# Fitting a nanobody to an archaeal RelE/ParE toxin

How does a protein grip a surface where aromatic rings, exposed backbone and positive charges lie side by side? The rings invite nonpolar packing, while polar groups need partners to replace the water they lose. This is the problem posed by our target, an archaeal RelE/ParE family toxin from a type II toxin-antitoxin system.

The target sequence, which may be one domain of the protein: MAWKVRYHKKAIKFLEKLDEGKRSILLSKIQELVNSLESGVLPIQRMDIKRLKGVWDGFLRLRVGEVRIIFKINVEDETIFIYSIHFREKVY

The starting binder, a 122-residue nanobody: AVQLQASGGGFVQPGGSLRLSCAASGFTFSDYDMGWFRQAPGKEREFVSAINGFNDSTYYADSVKGRFTISRDNSKNTVYLQMNSLRAEDTATYYCAATRPGGIESGDADYWGQGTQVTVSS

The predicted pose of the binder on its target:
Amino acid sequence: MAWKVRYHKKAIKFLEKLDEGKRSILLSKIQELVNSLESGVLPIQRMDIKRLKGVWDGFLRLRVGEVRIIFKINVEDETIFIYSIHFREKVY
Amino acid sequence: AVQLQASGGGFVQPGGSLRLSCAASGFTFSDYDMGWFRQAPGKEREFVSAINGFNDSTYYADSVKGRFTISRDNSKNTVYLQMNSLRAEDTATYYCAATRPGGIESGDADYWGQGTQVTVSS
């Protein structure tokens, strides 16, 4: 099985503005998520994934350092949809 | 500078209706989840309703579900709260709030408005 990754335009814009080192790290984490799903496992504990509720019901959040990735999985289509990538709201 | 300007409050009899507005500036409105909270005298601020910036999915506190409707107009950078079938216990200062995705319901908003007073009384 080959899972597909689709990016919302907002997520693409965020990735394009990152330096190449940080972008590579995020893409590597997204690929790690893909690999785990292709093996039939949603890696909630291992990859710091949280199920969202309320206005984001049905979405998941992956945390990579200060970066948050909001995504949804469609198992029938074998697709990960990356909606939003952003930094934490508080900056010290 | 970020500003959230809430308006539309007032005095109304029980069973009446009001429409609140919150005009936003200083950030890309469509990237933010928007929400309404309220605080009555002597009480903690409580969540009322929220709407996300992605697909306009909404969420309501149980105490207002079925009576209140949140909406947003990205062309006007404005979020609305239509309040119907108002009750005395809805009396409070209503605050709009904005945060980046994933947190609005918890009350940890990035930005807060000044609030608008709603008073429901016979």

All structures and binding outcomes here are computed predictions, not laboratory measurements. Residues are numbered sequentially along each chain, without an antibody numbering scheme.

All three binding loops meet the target. CDR1 reaches the target's Lys10 and Trp56, CDR2 lies against its Gly54 to Trp56 loop and nearby aromatic rings, and CDR3 extends from that loop to its His86 and Glu89. Each candidate is made from and compared with the template, the best design so far.

## N52L

True or false: N52L is predicted to cost the binder some of its binding.

Result: True, and the loss is large. In the template, CDR2's Asn52 hydrogen-bonds to the backbone of target Val55 and rests against Val55 and Trp56. Leucine is similar in size but cannot form that bond, which may be why no reliable pose emerges.

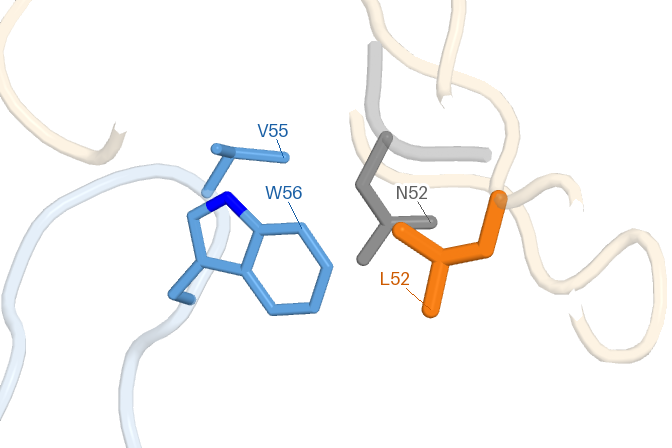
N52L beside target Val55 and Trp56, with the old side chain gray, the new one orange and target residues blue. Each close-up shows one of several predicted models, with close polar atoms joined by dashes; the text goes by what most predictions agree on, which may be fewer bonds.

## N52D

Is the N52D variant predicted to bind worse than the template?

Result: Yes, far worse. Aspartate keeps the shape of the binder's Asn52 but trades its hydrogen-bond donor for a negative charge. The complex is too uncertain to read, though a backbone carbonyl at target Val55 would plausibly need that donor.

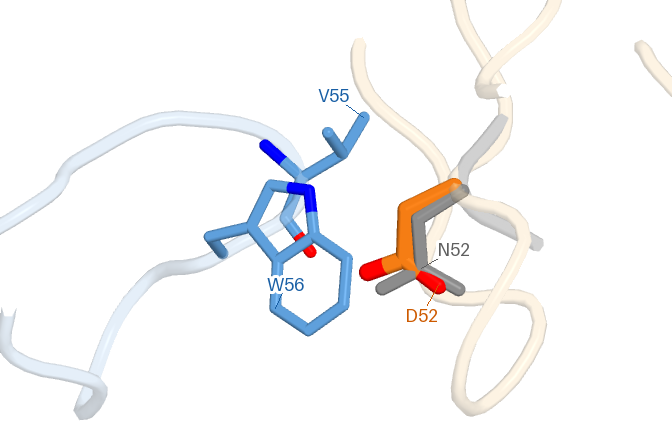
N52D laid onto the template's pose, with target Val55 and Trp56.

## F54I and R100D

Do F54I and R100D make this a weaker binder in the model?

Result: Yes, much weaker. CDR2's Phe54 normally nestles among target Trp56, Phe59, Phe81 and Tyr83, while CDR3's Arg100 leans on target His86. The candidate cannot be placed reliably, and the lost ring, the reversed charge or both could be responsible.

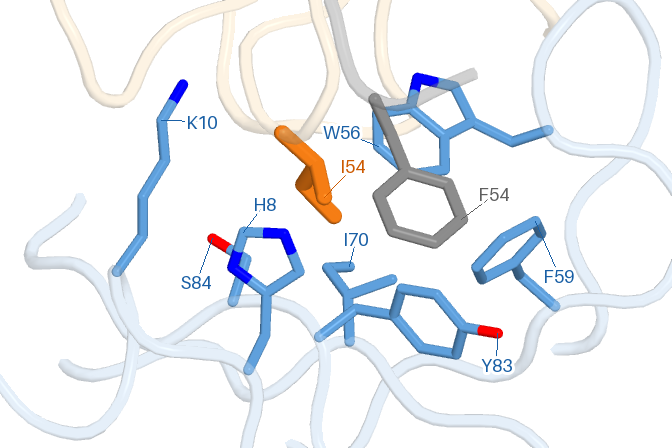
F54I with target residues including Trp56, Phe59 and Tyr83.

## D33I and T58A

What is the expected outcome of D33I with T58A?

Result: Probably greatly diminished binding. CDR1's Asp33 hydrogen-bonds to target Trp56 and lies against it, whereas CDR2's Thr58 only grazes target Val55. Losing the hydrogen bond seems the likelier cause, but the changes come together and yield no trustworthy structure.

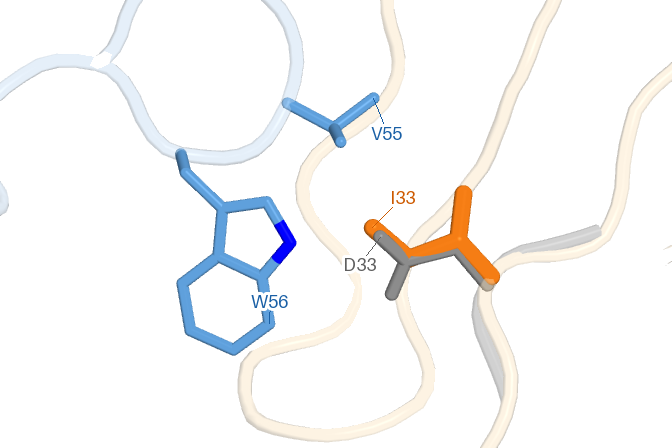
D33I laid onto the template's pose, with target Val55 and Trp56.

## N52S

True or false: N52S would cost the binder some predicted binding.

Result: True, binding is lost, though less than with leucine or aspartate. The binder's Ser52 still touches target Val55, but the backbone hydrogen bond and the Trp56 contact disappear. Serine is polar, yet probably too short to stand in for asparagine.

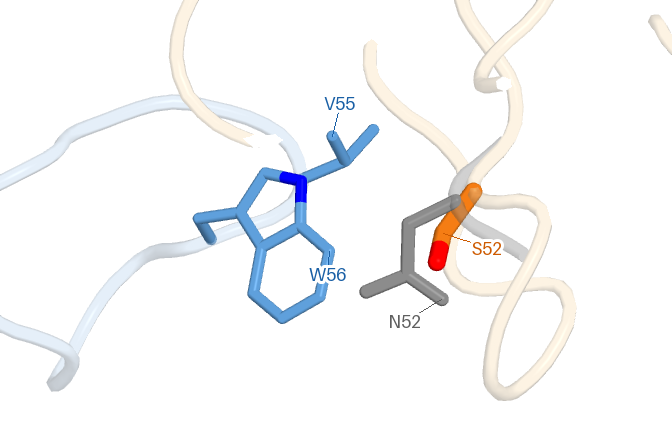
N52S beside target Val55 and Trp56.

## R100K and P101G

Is the variant with R100K and P101G predicted to bind worse than the template?

Result: No, they are comparable. In CDR3, Lys100 keeps the contact with target His86 and adds a salt bridge to Glu89. Gly101 gives up proline's packing against target Trp56 and His86 but makes a backbone hydrogen bond to His86, and the binder's Gly53 gains one to target Lys10. Gains and losses may cancel, and the template stays.

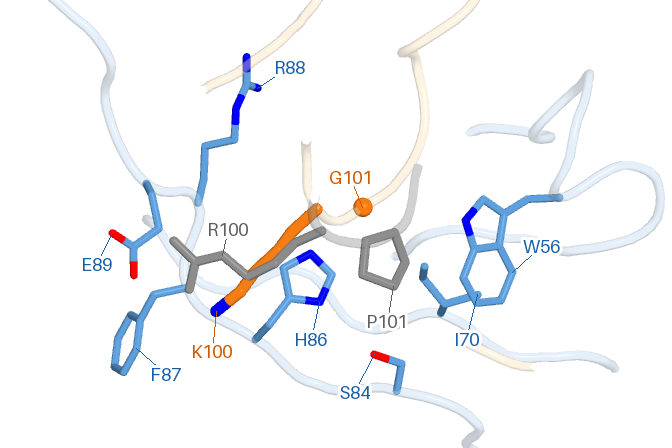
R100K and P101G with target residues including Trp56, His86 and Glu89.

## N52I

Does N52I make this a weaker binder in the model?

Result: Yes, much weaker. No dependable pose is found. Like leucine, isoleucine cannot replace asparagine's hydrogen bond to the backbone of target Val55, suggesting that nonpolar bulk is a poor substitute here.

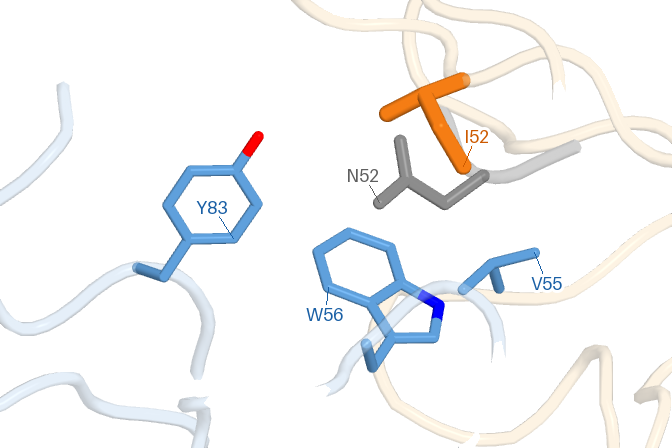
N52I beside target Val55, Trp56 and Tyr83.

## D33Y

What is the expected outcome of D33Y?

Result: Probably a large loss of binding. A bulky ring replaces the compact carboxylate that bonds to target Trp56. Tyrosine can hydrogen-bond too, but its hydroxyl presumably sits too far out, although there is no credible pose to check.

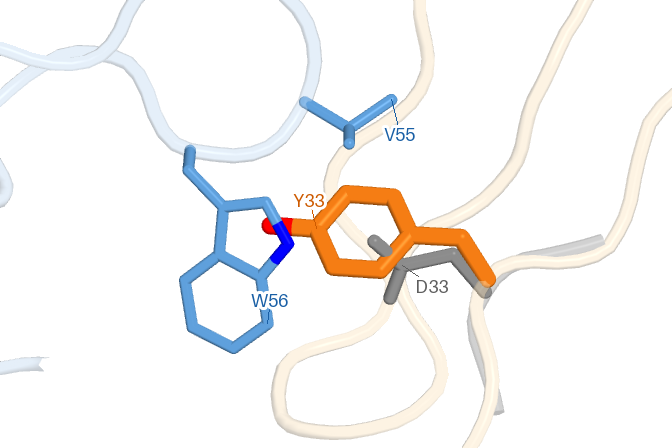
D33Y laid onto the template's pose, with target Val55 and Trp56.

## F54N and D108N

True or false: F54N with D108N is predicted to cost binding.

Result: True, a great deal, and the binder's placement becomes uncertain. CDR3's Asp108 has no lasting target contact in the template, so suspicion falls on position 54, where a small polar amide would face the target's aromatic cluster. The pairing leaves this unproven.

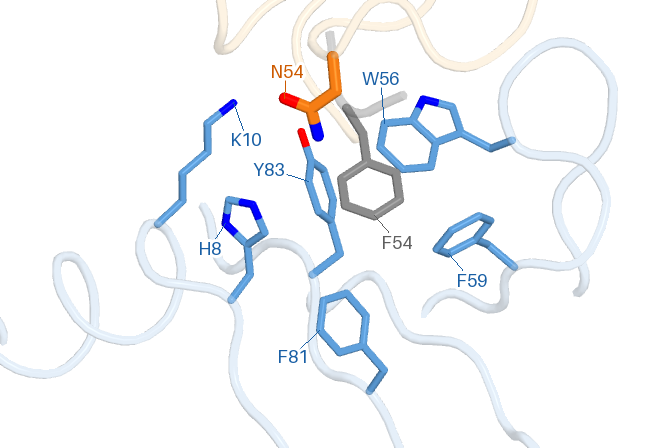
F54N laid onto the template's pose, with target residues including Trp56, Phe59, Phe81 and Tyr83.

## F54V

Is the F54V variant predicted to bind worse than the template?

Result: Yes, worse. The binder's Val54 still meets target Trp56 and Tyr83 but no longer reaches Phe59 or Phe81, and a new contact between binder Tyr59 and target Val55 does not make up the difference. The cluster appears to favor the reach of a full ring.

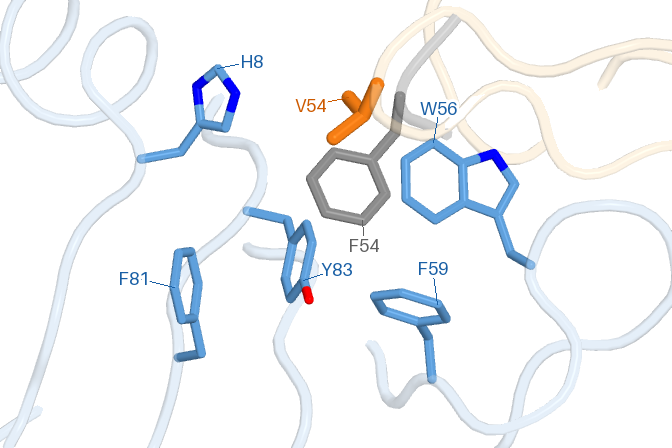
F54V with target His8, Trp56, Phe59, Phe81 and Tyr83.

## R100Y and P101L

Do R100Y and P101L make this a weaker binder in the model?

Result: Yes, much weaker. In the template both positions touch target His86, and Pro101 also meets target Trp56. The new side chains may crowd this surface or reshape CDR3, but with no reliable complex the cause stays open.

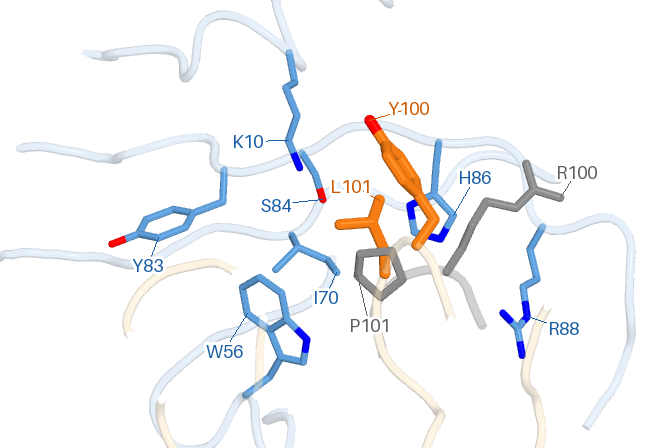
R100Y and P101L with target residues including Trp56, Ile70 and His86.

## D33N

What is the expected outcome of D33N?

Result: Probably greatly diminished binding. Asparagine nearly matches the binder's Asp33 in shape, yet no convincing pose remains. Together with the isoleucine and tyrosine candidates, this suggests that the carboxylate itself matters, perhaps as a strong acceptor for the ring NH of target Trp56.

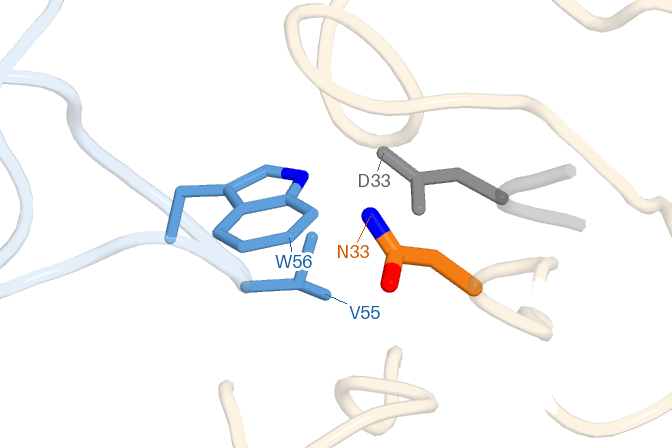
D33N beside target Val55 and Trp56.

## G53W

True or false: G53W is predicted to cost the binder some of its binding.

Result: False; it gains predicted binding. CDR2's Gly53 only brushes target Lys10 and Tyr83, whereas Trp53 lies against His8, Lys10 and Trp56. The broad indole probably covers surface that glycine leaves open. G53W is carried forward in the new template.

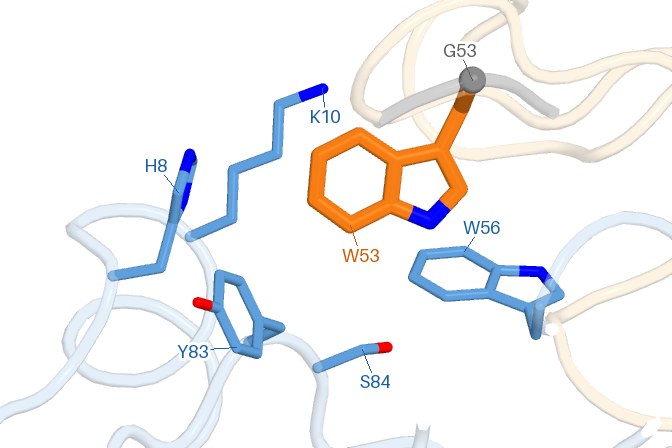
G53W with target residues including His8, Lys10 and Trp56.

## R100E and A109P

Is the variant with R100E and A109P predicted to bind worse than the new template?

Result: Yes, worse. Binder position 100 still touches target His86, position 109 in CDR3 has no stable contact before or after, and binder Trp53 even gains contact with target Tyr83. The contacts do not explain the decline, and neither change is kept.

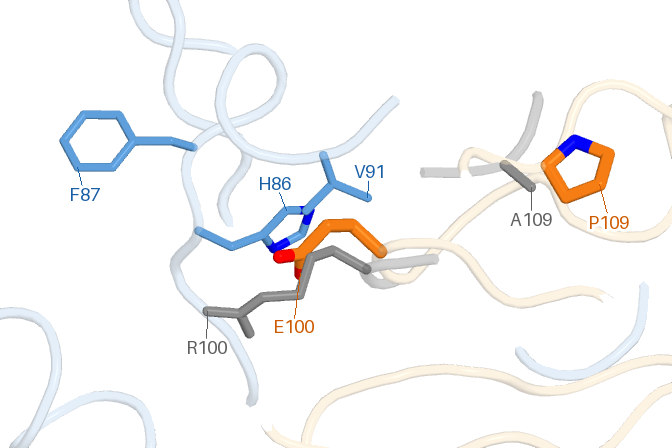
R100E and A109P with target His86, Phe87 and Val91.

## T99D and D110E

Do T99D and D110E make this a weaker binder in the model?

Result: No, a stronger one. In CDR3, Thr99 has no lasting target partner, but Asp99 forms a salt bridge with target Arg88. Meanwhile, the binder's Asp110 sits against the like-charged target Glu89, a contact that Glu110 no longer makes. Added attraction, relieved repulsion or both may account for the gain. Both changes join G53W in the template.

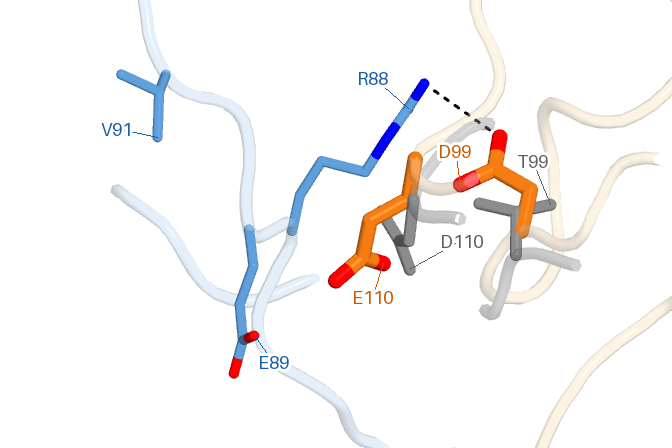
T99D and D110E with target Arg88, Glu89 and Val91.

## D31K and I104L

What is the expected outcome of D31K with I104L?

Result: Probably sharply diminished binding, with no dependable pose. CDR1's Asp31 forms a salt bridge with target Lys10, so lysine would bring two positive charges together. That is a plausible cause, though the change at CDR3's Ile104, which only skims target Val55, may contribute.

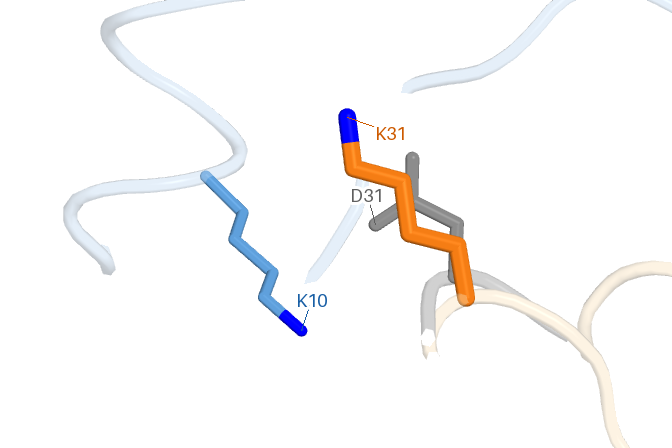
D31K beside target Lys10.

## W53G

True or false: W53G would cost the binder some predicted binding.

Result: True, binding is lost. Restoring glycine removes the packing against target His8, Lys10 and Trp56, leaving only a faint touch on Lys10. The tryptophan appears to remain useful alongside the altered CDR3, and it stays.

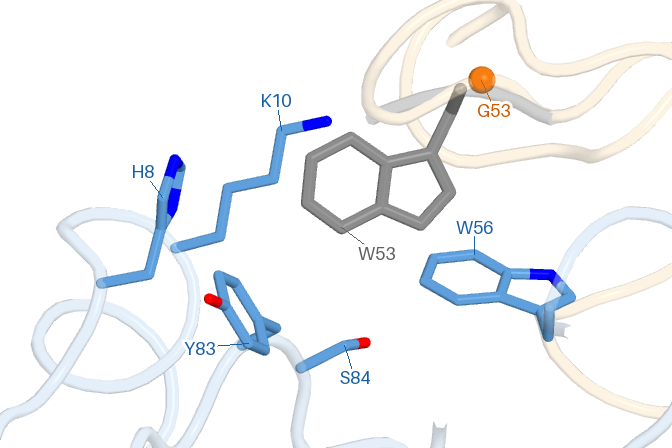
W53G with target residues including His8, Lys10 and Trp56.

## What does this target want?

The best design carries G53W, T99D and D110E. It is predicted to bind far better than the start, with moderate confidence in the modelled interface.

Its sequence: AVQLQASGGGFVQPGGSLRLSCAASGFTFSDYDMGWFRQAPGKEREFVSAINWFNDSTYYADSVKGRFTISRDNSKNTVYLQMNSLRAEDTATYYCAADRPGGIESGDAEYWGQGTQVTVSS

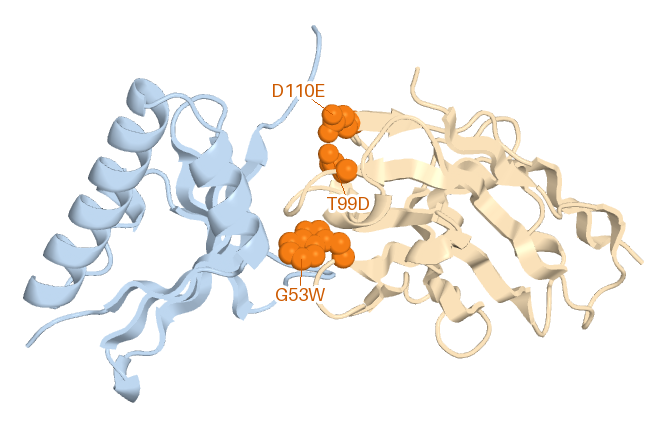
The final complex, with the target pale blue, the binder pale orange and the side chains changed by G53W, T99D and D110E as orange spheres.

The predictions favor a binder that surrounds target Trp56 with precise polar contacts and broad rings. The binder's Asp33 supplies a carboxylate for that tryptophan, and its Asn52 an amide for the backbone of target Val55. Next to Asn52, Trp53 and Phe54 together cover target His8, Lys10, Trp56, Phe59 and Tyr83.

Around this core, the predictions favor acidic side chains facing the target's positive charges. In the final model, binder Asp31, Asp99 and Asp108 pair with target Lys10, Arg88 and Lys90 respectively, although no candidate isolates any of these pairs. Binder Arg100 and Pro101 cover target His86, and a lysine and glycine pair does about as well in the starting design.

The predictions argue against replacing binder Asp33 or Asn52, even with close look-alikes, and against shrinking the rings at 53 and 54. Less certainly, because the evidence comes from paired changes, they also disfavor reversing the charge at binder position 31 or 100, or placing tyrosine and leucine together at 100 and 101.